Variants of an antibody Fv against a DUF2946 family protein

The target was a DUF2946 family protein from Gammaproteobacteria.

Target sequence: MEDWVQRALAKWPNVPHLYGWIHLDRRGQWFLQGERVDRPKLIDMMRFNYAADDRGCWFFQNGPQRGYVTLAYTPLVFRVQPGGDLIAHTDQTPMQIRQCYLDSDGSVVLDADLGAGCLDGEDLPWVLEHLDVQGGDSVESAVDAALGLPSGSQTTLRLDWRDRSIAVMRLDANAMPTSLGFEREPQPPEAGA

Starting Fv, with VH and VL each numbered sequentially: VH: EVQLVQSGAEVKKPGSSVKVSCKASGGIFRFQLISWVRQAPGQGLEWMGVIYKIIGLTDYAQKFQGRVTITADESTSTAYMELSSLRSEDTAVYYCAREPVIPKEDVNDYWGQGTLVTVSS VL: NFMLTQPHSVSESPGKTVTISCTRSSGSIGSNEVQWYQQRPGSAPTTVIYRFSERPSGVPDRFSGSIDSSSNSASLTISGLKTEDEADYYCQSYETGTQKDVFGGGTKLTVL

In silico complex, binder last:
């Protein structure tokens, strides 16, 4: 916690937090009451001050106040950079990916050290080029088979990233929050909670 | 057309406070950043702080932290800057300025006309 | 925590081209957008360049902005200089992750 945030919390400890006003889409774009934010200075501030609380609710810290973020899918959105490195919509680079998930629509979600993040759909061709199949099937055939598996199933696929081989599991989009520890629609805590 | 109209000039004694208003007309007030910038006689522009009402964003220059309070009233489309514990070196023209945060095409210059605050014993 | 350094004054003849520099003391000039403001005597500032090089509606195309990473600076260039361009010019940028703005010290442009 930054020193200036600590000073602000000491001065204004009871400022109500904001819920339902801020959204993050699947492309990593920020919205305020349904309008896309396109001012880079404000986007940079939101990116720099983005974090999660112990409920798995992600928020933008603005002085003593938290602006809780409603998520279209995952709290982070990743892009693949030239050379195969990943970058989050927060301009951070993950150093570790623990697990790769494939939802029933073919979306790719990474459980990274930074948090859970979906890949932008424009990077799915990169994913296909970096999948290995255990068992000798073509990548296309193994992906098709994997999409048909029940949520929670191991697939025959592994993702190659930075000389690592990361298991790919099938997981439905509605199971991601519980399995990966985040909230899509943060709510104010109930009284006495 | 967006316009920012500020309150009139003020003469203040050291140790008192001043509150300058900045009324916006046109545009959608809640989607605007309102910044406050001052200019002492013969000097350059000095950023004081900003408010973005829709998300409760306020930020202040360290120099003014503890003396400046920036607020906004969406119902009147008016931003306010209050500077307390005034000193003679606070004599300046105080400007408000607007920055849009949604559709980028409207970045035309929207500065208020300025408010002269004179701090004199 | 950075400063923007501008020359105190510049002068040039009508019809010529002038360039006003804005050097950033720490951090990369390209990491945070640079704006340029024109202020005529007795008037509020007006924006002539935003986001490094973009012109607001109504600003002539003889005003242009650029950056140079090797000198860690931004520049405002005014070609076809006119007497009405005589004004003070300020560059402005921000600190990463904040809404905190920093202005340069200003440059007085004289058109002789």

All structures and all differences in binding were computed predictions, and none was measured.

1. According to the prediction, changing VL tyrosine 94 to aspartate made the Fv far worse at holding the target. In CDR-L3, Tyr94 had packed against target Lys41 and hydrogen bonded to target Asp44. The variant could not be placed reliably on the target, so its contacts were unknown, but losing the ring and bringing a negative charge near Asp44 may both have been costly. The starting design remained the incumbent.

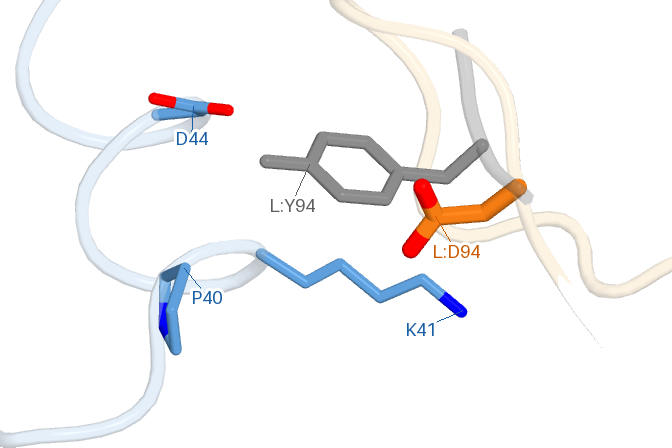
VL tyrosine 94 to aspartate, with the old side chain in gray, the new one in orange and target Pro40, Lys41 and Asp44 in blue. Throughout, dashed lines are the polar contacts of just the one model drawn; the discussion ignores those that don't recur across predictions.

2. Changing VL glutamine 99 to leucine likely made the Fv a far tighter binder than the incumbent. This CDR-L3 glutamine had hydrogen bonded to the backbone of target Lys41 and lain against Lys41 and Met45, whereas leucine packed against target Lys41 and Leu42. VL Tyr94 moved its hydrogen bond from target Asp44 to the Lys41 backbone, and VH Ile55 lost contact with target Leu32. Nonpolar contact with this helix appeared to be worth more than the glutamine's hydrogen bond. The variant became the incumbent.

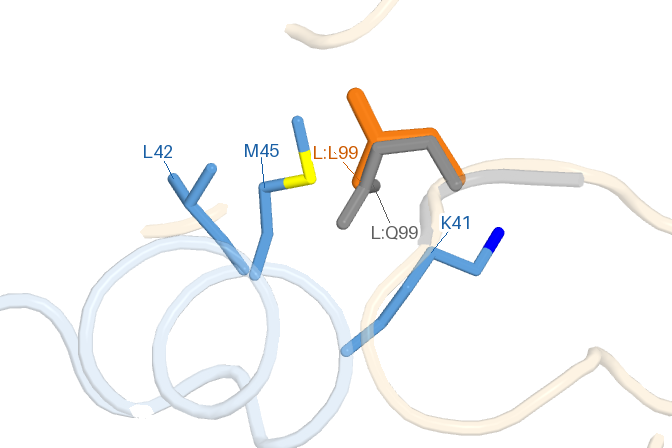
VL glutamine 99 to leucine, with target Lys41, Leu42 and Met45.

3. Carrying the change of VL aspartate 101 to tyrosine, the Fv was expected to attach much less firmly. The CDR-L3 aspartate had formed a salt bridge with target Lys41. Tyrosine hydrogen bonded to that lysine and rested against it, but these neutral contacts apparently could not replace the charge pair. The incumbent was retained.

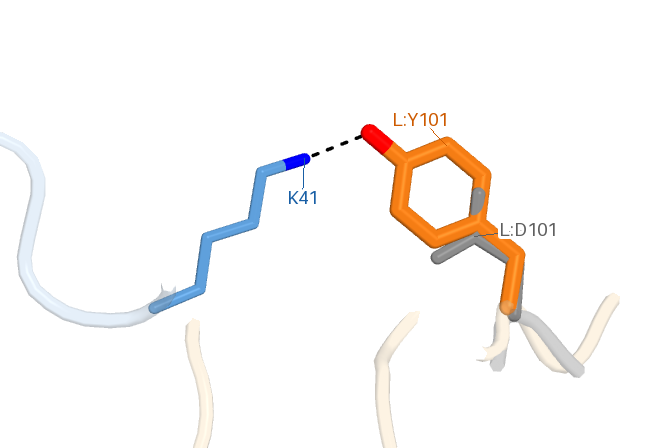
VL aspartate 101 to tyrosine beside target Lys41, with the earlier Fv superposed on the new pose.

4. With VH lysine 104 changed to serine, the modelled Fv bound the target about as before. The CDR-H3 lysine had formed a salt bridge with target Glu35, which serine only grazed, and the backbone hydrogen bond from VL Gly97 to target Asn49 also disappeared. Neither interaction seemed essential. The change was not kept.

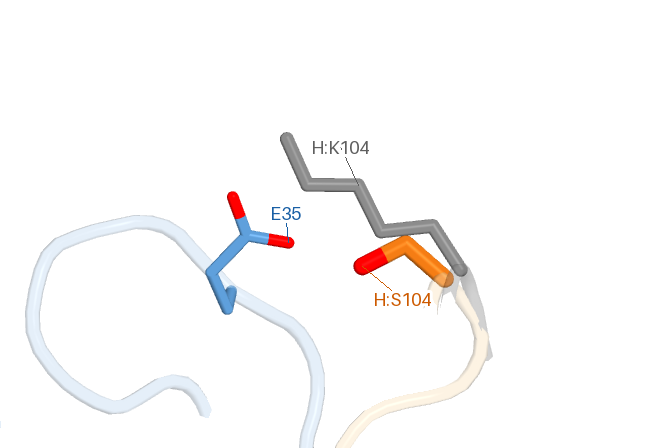
VH lysine 104 to serine, with target Glu35.

5. Changing VH leucine 57 to aspartate was predicted to leave the Fv far worse at holding the target. In CDR-H2, the leucine had packed against target Met45 and Asn62. No dependable complex emerged for the variant, though a carboxylate would plausibly pay heavily for shedding water beside a methionine. The incumbent stood.

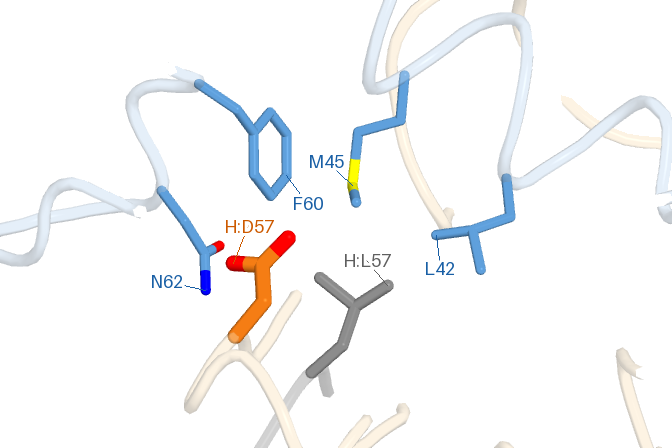
VH leucine 57 to aspartate, with target Leu42, Met45, Phe60 and Asn62.

6. Relative to the incumbent, VL tyrosine 94 to serine gave a looser binder in the prediction. Tyrosine had both packed against target Lys41 and hydrogen bonded to its backbone, while serine scarcely reached it. VH Ile55 also lost contact with target Phe60. Together with trial 1, this suggested that a short polar side chain could not stand in for the ring. Tyrosine was kept.

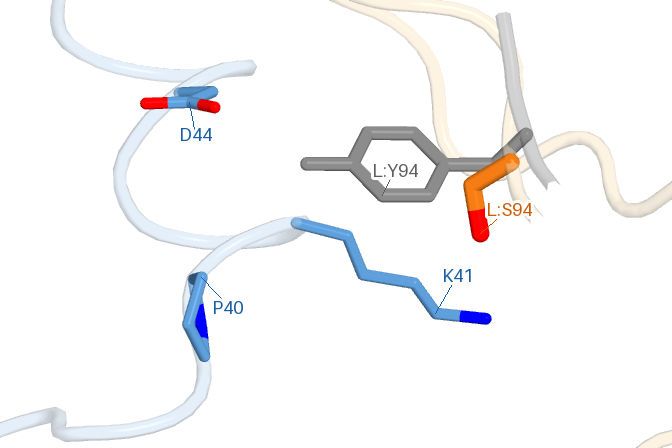
VL tyrosine 94 to serine, with target Pro40, Lys41 and Asp44.

7. Carrying VH arginine 30 to histidine, the Fv was expected to attach with about equal firmness. The CDR-H1 arginine had only brushed target Gln33, to which histidine formed a hydrogen bond. VH Leu57 gained contact with target Phe60, while VL Tyr94 lost its hydrogen bond to the target Lys41 backbone. The gains and loss may have cancelled, and the incumbent was unchanged.

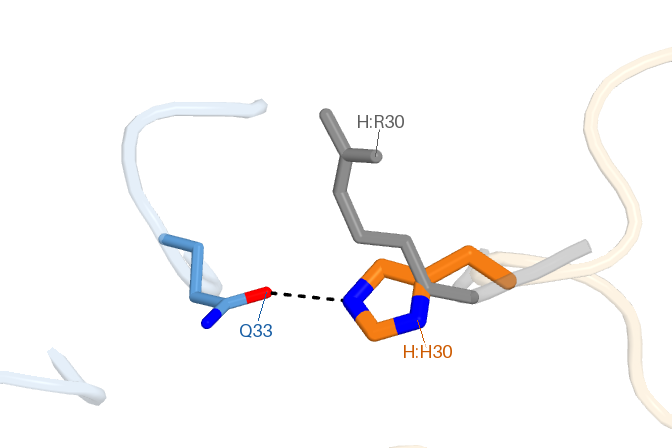
VH arginine 30 to histidine, with target Gln33.

8. With VH leucine 57 changed to phenylalanine, the Fv was computed to bind much as before. The ring kept the contact with target Asn62 but not that with Met45. Set beside trial 5, this implied that the position tolerated another hydrophobic side chain far better than an acid. Leucine stayed.

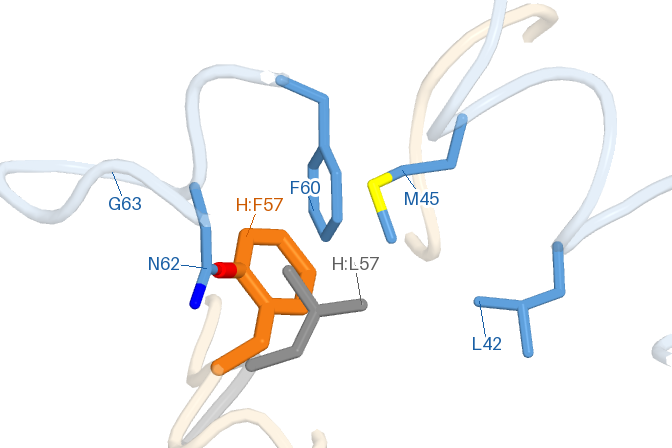
VH leucine 57 to phenylalanine, with target Leu42, Met45, Phe60, Asn62 and Gly63.

9. According to the prediction, VL glycine 97 to proline made the Fv far worse at holding the target. The backbone of this CDR-L3 glycine had hydrogen bonded to target Asn49, and proline instead lay against target Phe48. VH Tyr52 exchanged target Leu32 for Met45, VH Ile55 exchanged target Leu18 for Asn62, and VL Tyr94 regained its hydrogen bond to target Asp44. VH Glu99 lost its salt bridge with target Lys41. Because the Asn49 bond had been lost harmlessly in trial 4, the wider rearrangement, perhaps forced by proline's restricted backbone, was the likelier cause. The change was discarded.

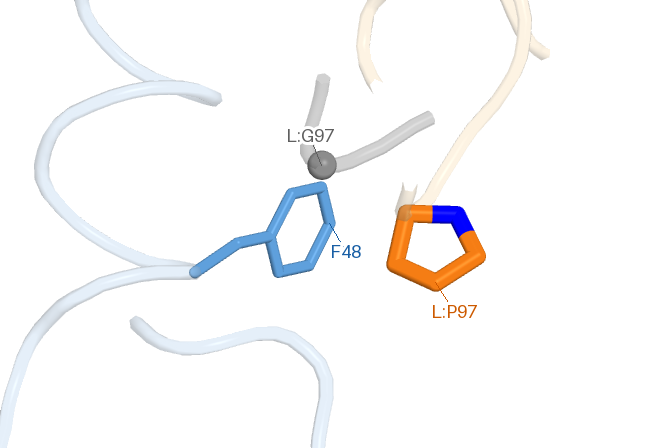
VL glycine 97 to proline beside target Phe48, with the earlier Fv superposed on the new pose.

10. Changing VH glycine 56 to serine likely made the Fv neither a tighter nor a looser binder. The CDR-H2 glycine had made glancing contact with target Asn62 and Gln65, and serine did so with Asn62 alone. The small side chain seemed to fit without finding a useful partner. The incumbent was retained.

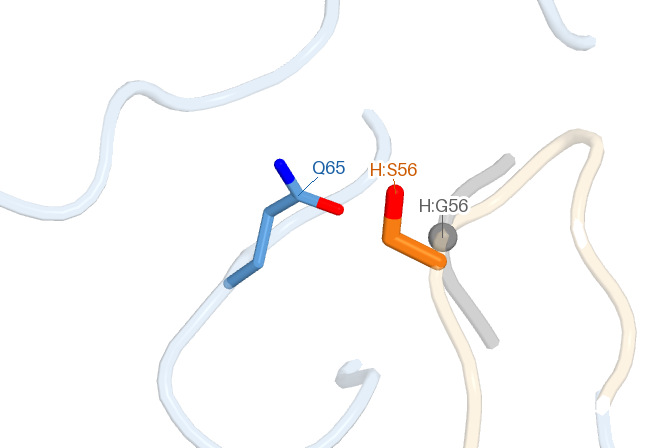
VH glycine 56 to serine, with target Gln65.

11. Carrying VL aspartate 101 to glutamate, the Fv was expected to attach less firmly. Both acids formed a salt bridge with target Lys41, so the contacts did not explain the difference. The longer, more flexible glutamate may have paired with poorer geometry. Aspartate was kept.

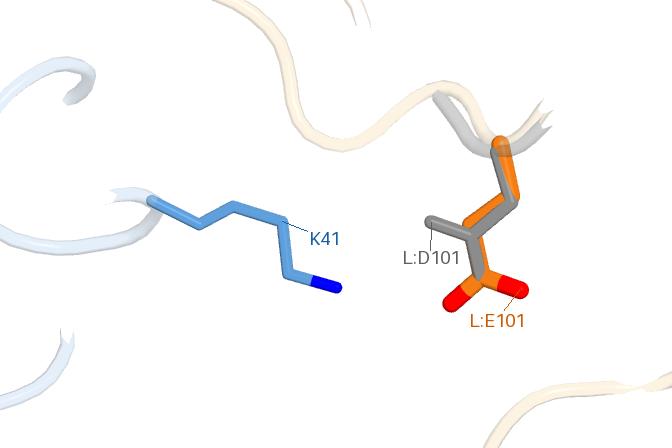
VL aspartate 101 to glutamate beside target Lys41, with the earlier Fv superposed on the new pose.

12. With VL arginine 51 changed to asparagine, the modelled Fv bound about as readily as before. The CDR-L2 arginine had formed a salt bridge with target Asp38 while sitting near the positive charge of target Arg39, and asparagine made no lasting contact. Removing an attraction and a repulsion together may have evened out. VL Tyr94 also switched its hydrogen bond from the target Lys41 backbone to Asp44. The incumbent stood.

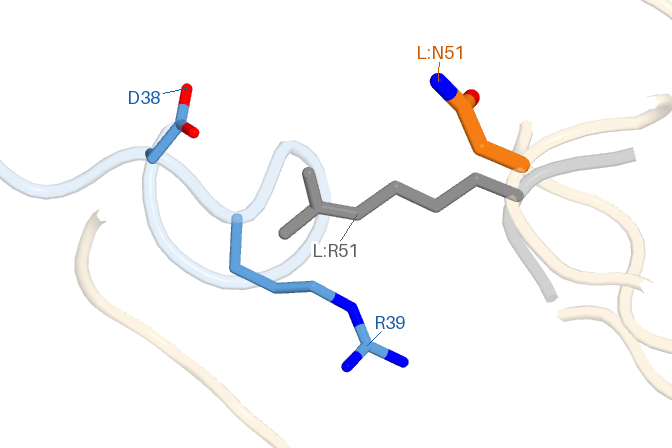
VL arginine 51 to asparagine, with target Asp38 and Arg39.

13. Changing VH lysine 53 to proline was predicted to make the Fv better at holding the target. Neither residue touched the target consistently, but the backbone of nearby VH Thr58 gained a hydrogen bond to target Asn62. Proline may have acted indirectly, steadying CDR-H2 in a shape that suited the target. The variant became the incumbent.

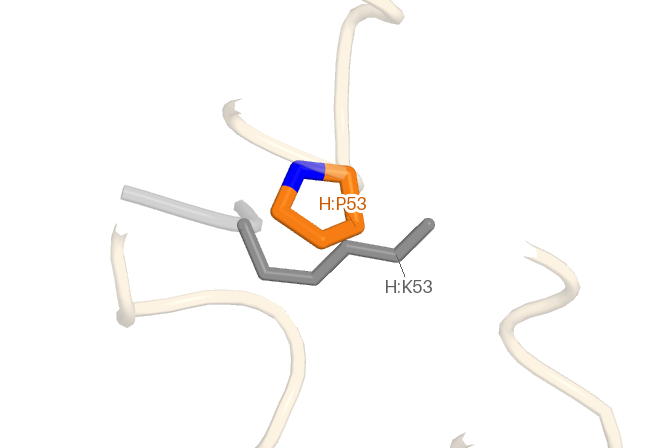
VH lysine 53 to proline, with no target residue near enough to be drawn.

14. Relative to that incumbent, VH tyrosine 52 to isoleucine gave a tighter binder in the prediction. The CDR-H2 tyrosine had packed against target Leu32 and Leu42, and isoleucine kept only Leu42. However, VH Ile55 regained target Leu32 and VH Leu57 reached target Gln65, while VL Tyr94 lost its hydrogen bond to the target Lys41 backbone. A smaller aliphatic residue may have let the loop settle more closely. The change was carried forward.

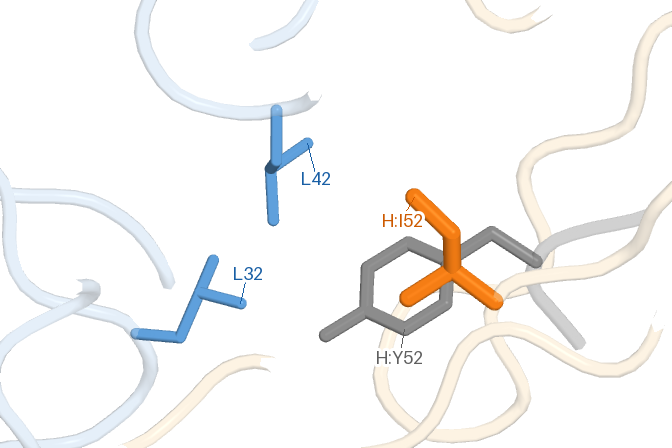
VH tyrosine 52 to isoleucine, with target Leu32 and Leu42.

15. Carrying VL leucine 99 to aspartate, the Fv was expected to attach far less firmly. Leucine by then lay against target Lys41, Leu42 and Met45, of which aspartate retained only Met45. VH Ile52 lost target Leu42, VH Ile55 lost target Trp21, and VH Leu57 exchanged target Phe60 for Met45. As in trial 2, the site appeared to favor a nonpolar side chain despite the neighboring lysine. The incumbent was retained.

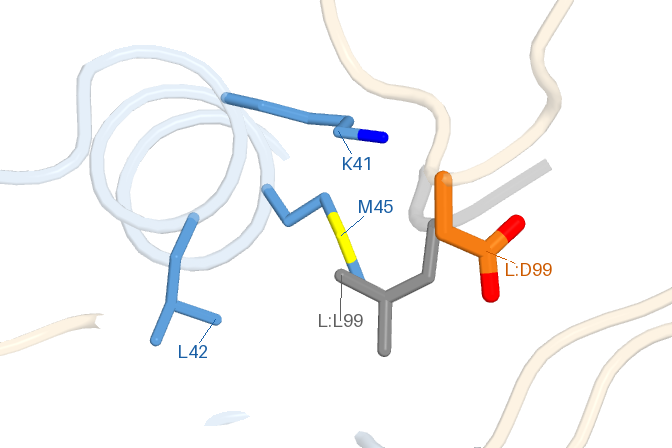
VL leucine 99 to aspartate, with target Lys41, Leu42 and Met45.

16. With VH glutamate 99 changed to aspartate, the Fv was computed to bind about as before. The CDR-H3 glutamate had packed against target Arg39 and formed salt bridges with both Arg39 and Lys41. The shorter acid kept just the Arg39 bridge, which seemed sufficient, perhaps because VL Asp101 still paired with the lysine. The change was not kept.

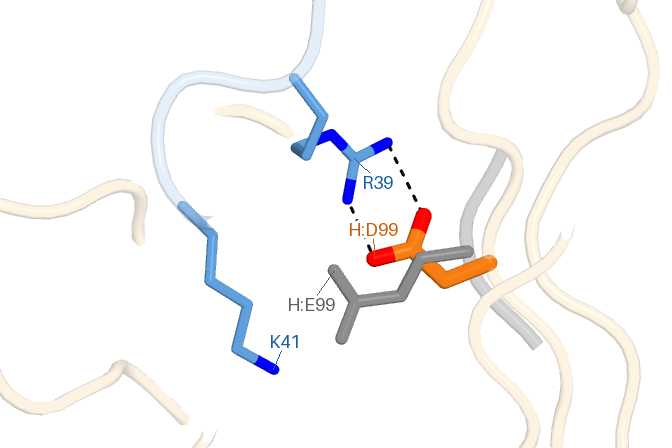
VH glutamate 99 to aspartate, with target Arg39 and Lys41.

17. According to the prediction, VH isoleucine 52 to leucine made the Fv better at holding the target. Both isomers packed against target Leu42, and the differences lay further along the loop. The backbones of VH Pro53 and Ile54 gained hydrogen bonds to target Lys11, and VH Ile55 bonded backbone to backbone with target Trp12. VH Leu57 lost target Gln65, and VH Thr58 lost its bond to target Asn62. Moving the side chain's branch away from the backbone may have allowed CDR-H2 to reposition. The variant became the incumbent.

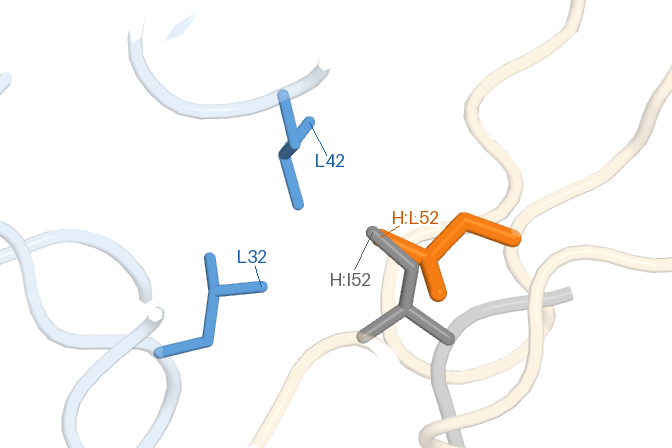
VH isoleucine 52 to leucine, with target Leu32 and Leu42.

The best design overall was that of trial 17. It combined VL glutamine 99 to leucine, VH lysine 53 to proline and VH tyrosine 52 to leucine. Its interface was modelled with confidence, and it was predicted to bind far better than the starting Fv.

Final Fv: VH: EVQLVQSGAEVKKPGSSVKVSCKASGGIFRFQLISWVRQAPGQGLEWMGVILPIIGLTDYAQKFQGRVTITADESTSTAYMELSSLRSEDTAVYYCAREPVIPKEDVNDYWGQGTLVTVSS VL: NFMLTQPHSVSESPGKTVTISCTRSSGSIGSNEVQWYQQRPGSAPTTVIYRFSERPSGVPDRFSGSIDSSSNSASLTISGLKTEDEADYYCQSYETGTLKDVFGGGTKLTVL

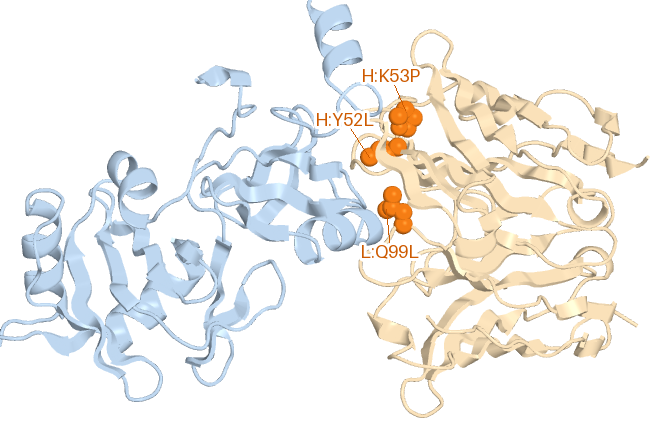
The whole final complex, with the target in pale blue, the Fv in pale orange and the side chains that differ from the start as orange spheres.

Taken together, the predictions favored hydrophobic packing around target Leu42 and Met45, next to acidic partners for target Arg39 and Lys41. Leucine was the best residue tried at VL 99 and at VH 52, where it outranked isoleucine and, in turn, tyrosine. VH 57 accepted leucine or phenylalanine, and proline was preferred to lysine at VH 53, probably for loop shape. Target Lys41 was best served by tyrosine at VL 94 and aspartate at VL 101, while either acid at VH 99 suited target Arg39. In the final model VH Ile54 and Ile55 also covered target Trp21 and Leu32, and VH Pro100 to Pro103 ran along the target loop from Glu35 to Arg39, although these positions were never varied.

The predictions disfavored aspartate at the packing positions VH 57, VL 94 and VL 99, serine at VL 94, proline at VL 97, and tyrosine or even glutamate at VL 101. They were largely indifferent to the polar changes at VH 30, 56 and 104 and at VL 51. What they favored was a closer nonpolar fit in CDR-L3 and CDR-H2, with the tyrosine and aspartate beside target Lys41 left in place.